# A nanobody against a Methylobacterium helix-turn-helix regulator

Target, a Methylobacterium helix-turn-helix transcriptional regulator or one domain of it: MDIELAARQLEALGNPTRLKVYRALAGAGREGLPVGELQRRVGIPASTLSHHLRRLIETGLAVQERQATTLLSRAVQPAMRSLVAFLAEGCGVD

Starting nanobody (VHH): QVQLVESGGGLVQAGGSLRLSCAASGFTSGYPYMGWYRQAPGKEREFVAAINRLDGRTYYADSVKGRFTISRDNAKNTVYLQMNSLKPEDTAVYYCAVAKILDKYDVGSVDYWGQGTQVTVSS

Predicted complex (target, then binder):
């Protein structure tokens, strides 16, 4: 894992609202959430949610795809596992 | 500032196979979807296949499922499209594409296009 990417991902997660958005996506599992459902779970305006999602997408922590008329967002689980492993390297935690 | 270089197109007889390659260079961070669209003469550009380079999920148009396989080599920033059991209706210019968001029905969602490579399937 590249330290520059890890730093960007940590910076993206270092916002309380954006962390809440990420955790809602991660808890929804592999299929993710429609943007409307994500908005309801986090309790923020649509434009604010769009801003936070963009920041997560730019760092590879989340992705979006359209299925028919529904825009789905999901957490990228391999990216989070890599970040956690990078941070824990040398710490003795398993 | 992404550049996409396609290769592997050509002429093949029906039932044959071709393998397309697309190598990406430049700044590709934030563009997890990479794949292929095609355009036959007189028709609109249509989705063929894509792969999410971060988690390896693949997506196919119904017309190519079971015949085409998309794969990736992240070390080379390259995706491959293995096209088997080719039919004359697969004849088109094939365009490599990268995107932040996959929207199979909206070519405007594609952020960068390759120059295209011709695939011709003779009967």
């Amino acid at each position: 894992m590249d330290i520059e990417l890890a730093a960007r991902q940590l910076e993206a997660l270092g916002n309380p609202t954006r962390l809440k958005v990420y955790r809602a996506l991660a808890g929804a599992g592999r299929e993710g959430l429609p943007v409307g459902e994500l908005q309801r779970r986090v309790g923020i305006p649509a434009s604010t949610l769009s801003h936070h999602l963009r920041r997560l997408i730019e760092t590879g922590l989340a992705v979006q795809e359209r299925q028919a008329t529904t825009l789905l967002s999901r957490a990228v689980q391999p990216a989070m596992r890599s970040l956690v492993a990078f941070l824990a390297e040398g710490c003795g935690v398993d | 500032q992404v550049q996409l270089v396609e290769s592997g197109g050509g002429l093949v007889q029906a039932g044959g196979s071709l393998r397309l390659s697309c190598a990406a260079s430049g700044f590709t961070s934030g563009y997890p979807y990479m794949g292929w669209y095609r355009q036959a003469p007189g028709k609109e550009r249509e989705f063929v296949a894509a792969i999410n380079r971060l988690d390896g999920r693949t997506y196919y148009a119904d017309s190519v499922k079971g015949r085409f396989t998309i794969s990736r080599d992240n070390a080379k920033n390259t995706v491959y499209l293995q096209m088997n059991s080719l039919k004359p209706e697969d004849t088109a210019v094939y365009y490599c594409a990268v995107a932040k968001i996959l929207d199979k029905y909206d070519v405007g969602s594609v952020d960068y296009w390759g120059q295209g490579t011709q695939v011709t399937v003779s009967s």

The site centers on the target's V63 to R66 strand and R74 on another strand, bordered by loop residues R30, G60 and V76 and helix residues including T59 and P78. The nanobody, numbered sequentially rather than by an antibody scheme, meets it with all three CDR loops.

Structures and outcomes alike come from computed models of the interface, not from measurement. Every substitution is in the binder, and each candidate is built on and compared with the working design, the best so far.

## The strands around E65

Following R57K/L102F, predicted affinity increases over the starting design. In CDR2, R57 hydrogen-bonds to the backbone of target R30 and lies close to the like charges of target R30 and R74. K57 stays beside R74 but forms a salt bridge with target E65 instead. In CDR3, F102 keeps the backbone hydrogen bond to target R66 and adds contact with E65, while binder Y33 loses its hydrogen bond to E65. Either substitution could explain the gain, and both carry forward.

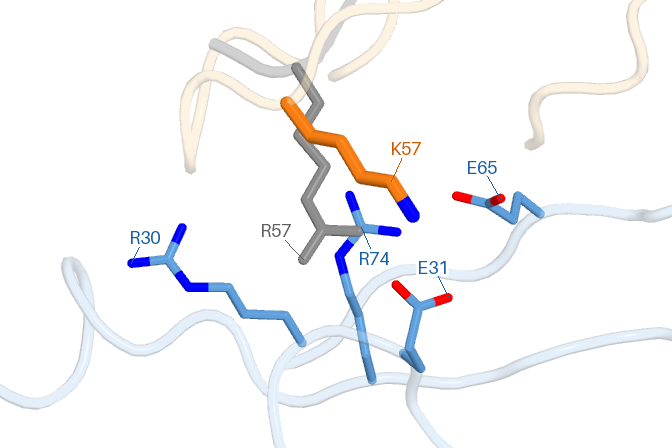
R57K near target R30, E65 and R74, with the old side chain gray, the new one orange and target residues blue. In every panel, a dashed line is a polar contact in that particular model; only those that persist from model to model count as bonds in the text.

The takeaway for P32F/D55L is that predicted binding deteriorates sharply. P32 in CDR1 rests against target V63, while D55 in CDR2 forms a salt bridge with target R74 and touches P78. Leucine cannot pair with that charge, and phenylalanine may be too bulky to replace proline. No reliable placement emerges, so both explanations are inferences, and the candidate is dropped.

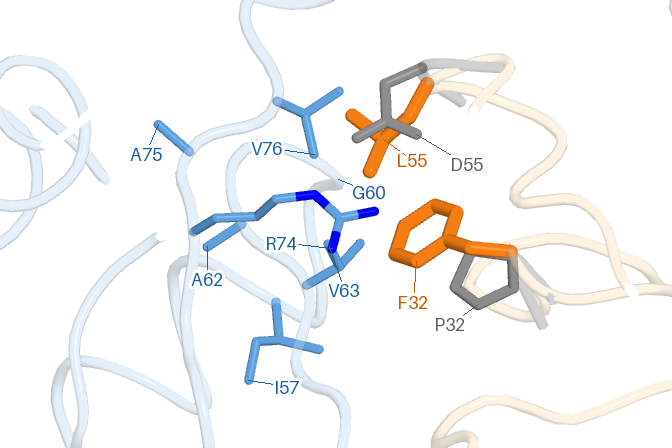
P32F/D55L overlaid on the earlier pose, near target V63, R74 and V76.

Computed against the working design, Y59D/I101G is strongly negative for binding. Y59 in CDR2 lies against target E65 and hydrogen-bonds to it and R74, while I101 in CDR3 covers target Q64 and E65. Aspartate would bring negative charge toward E65, and glycine removes a side chain altogether. Either could explain why the binder's position becomes uncertain, and neither is kept.

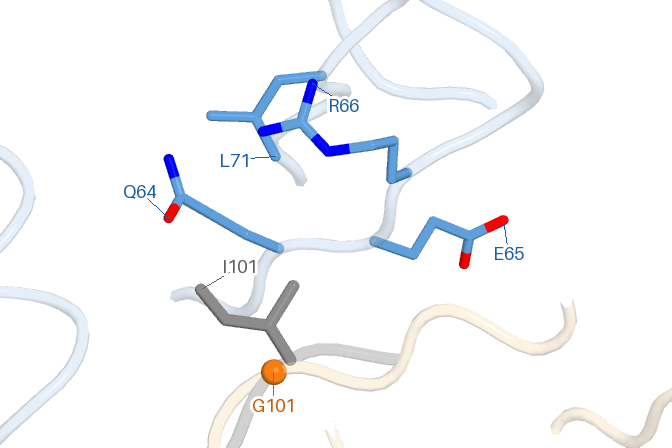
I101G overlaid on the earlier pose, beside target Q64, E65, R66 and L71.

For P32V/F102R, the model expects binding to fall steeply and cannot settle on a complex. Valine lacks the backbone restraint of proline opposite target V63. Arginine replaces the ring against target E65 with a positive charge near target R66. The effects cannot be separated, and the pair is discarded.

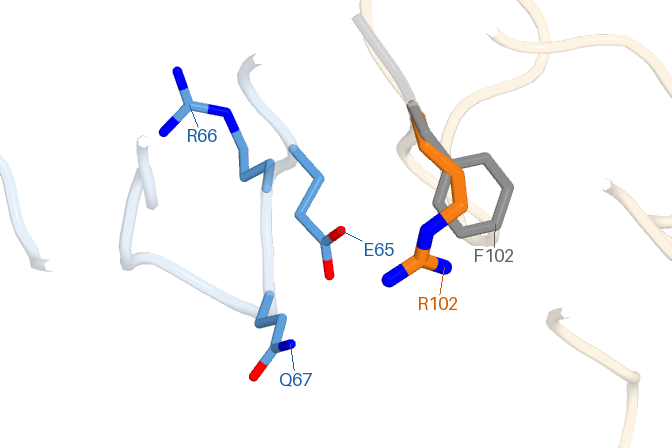
F102R overlaid on the earlier pose, beside target E65, R66 and Q67.

Predicted affinity after Y59N/I101L decreases greatly, and the docking is again uncertain. Asparagine is probably too short to reproduce tyrosine's hydrogen bonds to target E65 and R74. Leucine stays hydrophobic but branches differently over target Q64 and E65. Whether leucine alone is tolerated remains open, and the working design stands.

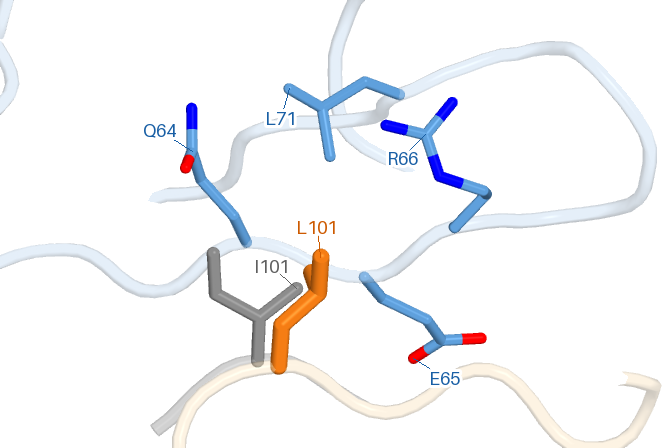
I101L beside target Q64, E65, R66 and L71.

## CDR3 and the CDR1 edge

With V107P, predicted binding deteriorates. Neither valine nor proline at this CDR3 position keeps a steady contact with the target, so the contacts do not explain the loss. V107 stays for this step.

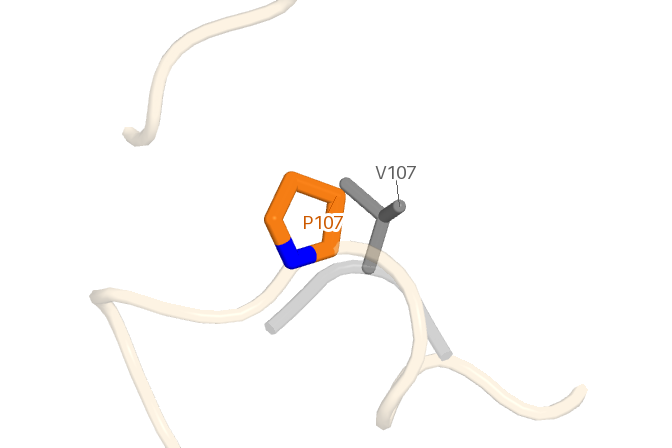
V107P, with no target residue close enough to be drawn.

The computed outcome for P32L/I101N is heavily negative, with no dependable bound arrangement. Leucine replaces the compact ring against target V63, and asparagine puts a polar amide where isoleucine lies across target Q64 and E65. The pair is set aside without showing which matters more.

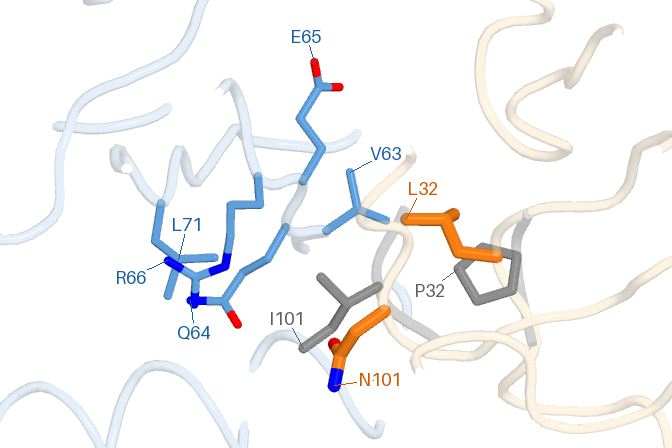
P32L/I101N overlaid on the earlier pose, along target V63 to R66.

For I101N alone, the model expects binding to fall a long way, and it cannot place the binder reliably. This substitution is therefore enough to account for the previous loss, leaving P32L unjudged. Although target Q64 and E65 are polar, their side chains have nonpolar stems, which isoleucine probably covers better than an amide can. I101 is retained.

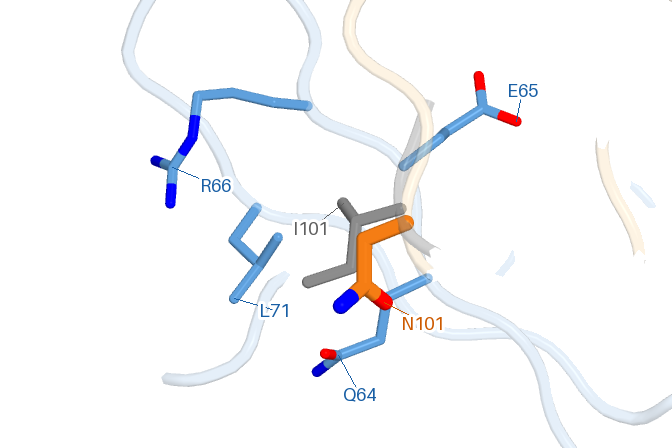
I101N overlaid on the earlier pose, beside target Q64, E65, R66 and L71.

Following S29P/D103Q, modelled affinity increases. S29 in CDR1 has no lasting contact, whereas P29 settles against target T59 and may also stiffen the loop. In CDR3, D103 touches target R66 but no longer shows the starting design's salt bridge, and neutral Q103 keeps that contact. The added surface at T59 is a plausible cause, though it is not isolated. Both join the working design.

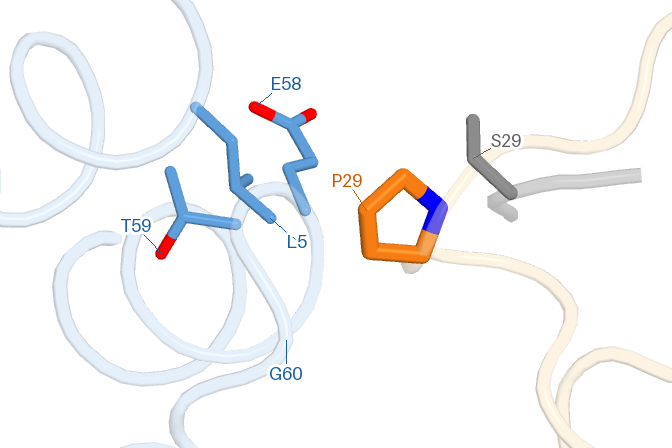
S29P near target L5, E58, T59 and G60.

For Y105D/V107P, the takeaway is that predicted binding improves, and both substitutions carry forward. Neither CDR3 position holds a steady contact with the target before or after, so any effect is presumably indirect, perhaps through loop shape. V107P was unfavorable alone on an earlier design, which suggests that Y105D or the changed background matters.

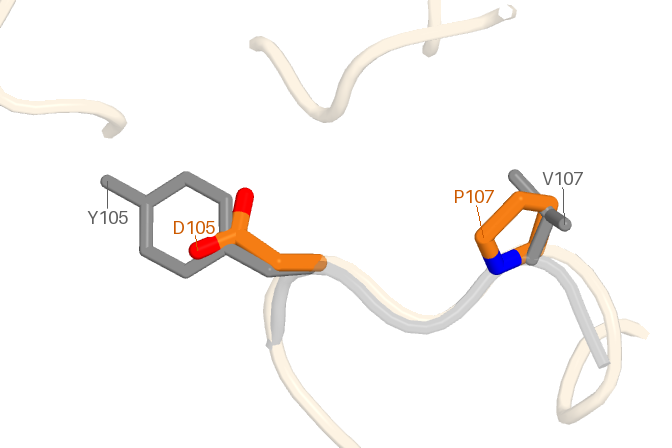
Y105D/V107P, with no target residue close enough to be drawn.

Computed against the new working design, Y33N/Y59Q is strongly negative for binding. Y33 in CDR1 leans on target Q64 and hydrogen-bonds to its backbone, while Y59 both touches and hydrogen-bonds to target E65. Amides can also form hydrogen bonds, but lack tyrosine's reach and flat surface, which may be why no trustworthy complex results. Both tyrosines stay.

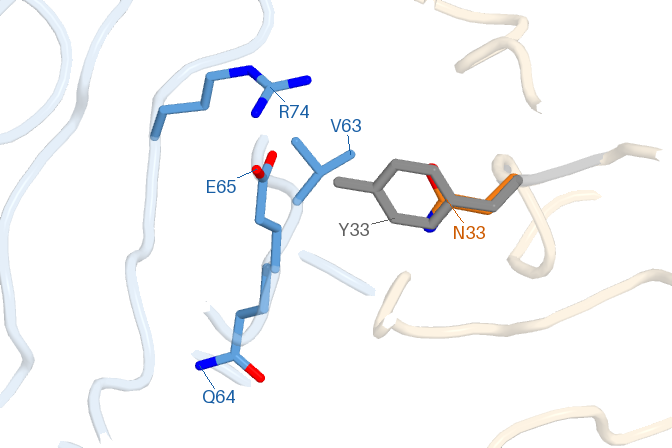
Y33N overlaid on the earlier pose, near target V63, Q64, E65 and R74.

For G30R/I101Y, the model expects binding to fall sharply, leaving the binder's position unresolved. Binder G30 in CDR1 only grazes target I57 and E58. Arginine might pair with E58, but it needs much more room, as does tyrosine in place of I101 over target Q64 and E65. Crowding at either spot is possible, and neither substitution is kept.

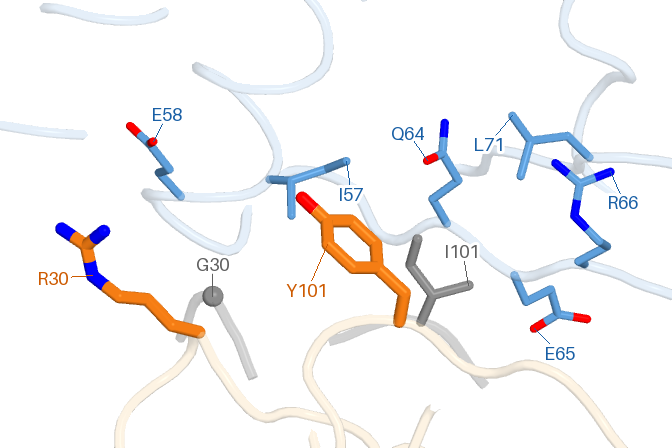
G30R/I101Y near target I57, E58, Q64 and E65.

## Around R74 and R66

Following K57R, predicted affinity increases, and arginine returns to the working design. K57 forms a salt bridge with target E65. R57 gives that up, hydrogen-bonds to the backbone of target R30 and lies against target R74. That fit apparently outweighs the nearby positive charges. It also hints that L102F drove the first gain, although the background has changed since.

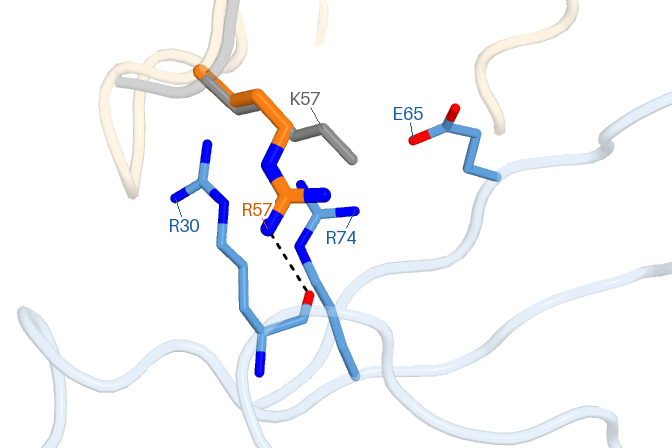
K57R near target R30, E65 and R74.

The takeaway for D55R/F102I is that predicted binding deteriorates severely, with no credible placement. Arginine would turn the salt bridge to target R74 into a meeting of like charges. Isoleucine removes the ring against target E65 and might disturb the backbone hydrogen bonds that F102 now makes to target Q64 and R66. Either could be responsible, and both are dropped.

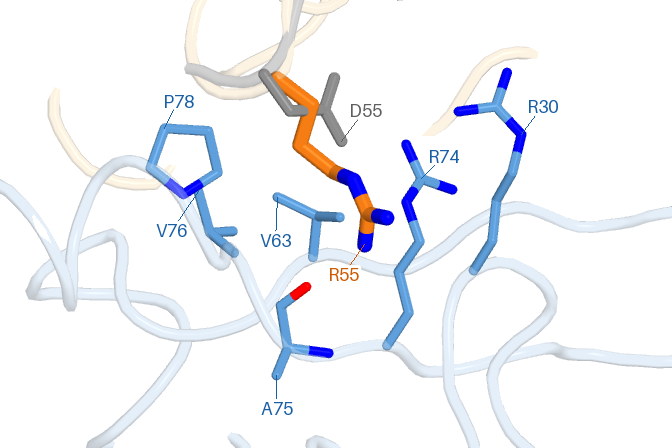
D55R overlaid on the earlier pose, near target R30, R74, V76 and P78.

Computed against the working design, G30S/Q103D is negative for binding. Binder S30 brushes target I57 and E58 just as glycine does. D103 keeps glutamine's contact with target R66 and adds a salt bridge, and binder Y33 gains contact with target V63. These additions do not explain the loss. The loop may need glycine's flexibility, or aspartate may cost more to strip of water than it returns. G30 and Q103 remain.

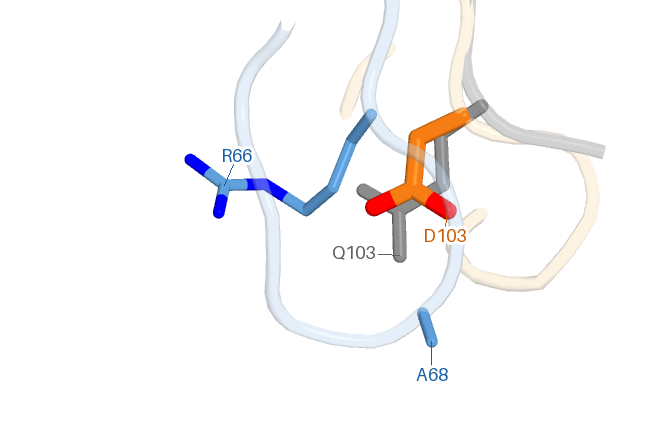
Q103D beside target R66 and A68.

For D55T/R57K, the model expects binding to fall steeply. T55 loses the salt bridge to target R74 and the contact with P78, and only skims target V76. K57 regains its salt bridge to target E65 but gives up the target R30 backbone and the close fit against R74. Lysine alone carries a smaller predicted penalty on this background, so losing D55 probably adds to it. The candidate is not adopted.

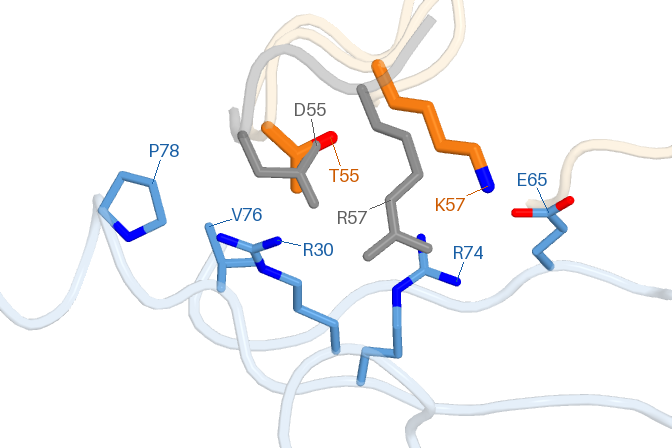
D55T/R57K near target R30, E65, R74, V76 and P78.

## What the target wants

The best design overall carries S29P/L102F/D103Q/Y105D/V107P, with R57 restored. It is predicted to bind far better than the start, through a confidently modelled interface.

Its sequence: QVQLVESGGGLVQAGGSLRLSCAASGFTPGYPYMGWYRQAPGKEREFVAAINRLDGRTYYADSVKGRFTISRDNAKNTVYLQMNSLKPEDTAVYYCAVAKIFQKDDPGSVDYWGQGTQVTVSS

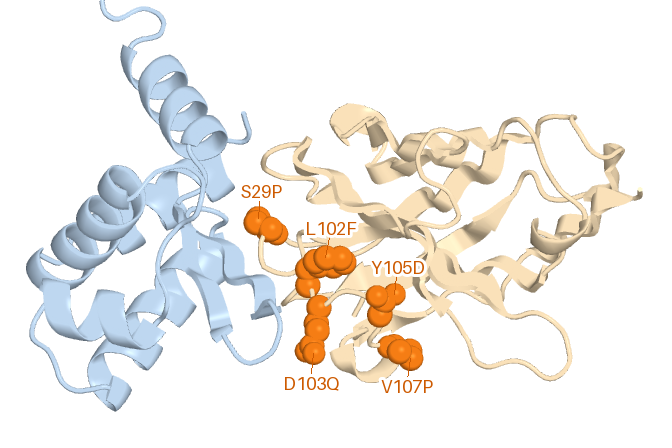
The final complex, target pale blue and binder pale orange, with side chains that differ from the start as orange spheres.

The predictions favor covering the target's V63 to R66 strand with rings and nonpolar surface, secured by hydrogen bonds. Binder P32 meets V63, tyrosines 33 and 59 engage Q64 and E65, I101 lies across both, and F102 touches E65 while pairing with the strand's backbone. Of these, only I101 is tested alone, so the case for the others rests on paired substitutions.

Near target R74, they favor an acid at binder position 55 and arginine over lysine at 57. Binder L54, never varied, supplies nonpolar contact with target G60 and V76. At the edges, the favored combination has binder P29 against target L5 and T59, glycine at 30, and neutral Q103 against target R66.

The predictions argue against a polar amide at 101, and against combinations that shorten the tyrosines, replace P32 or remove the charge of D55. They also caution against pursuing salt bridges for their own sake, since candidates that gain one at binder position 57 or 103 can still have weaker predicted binding.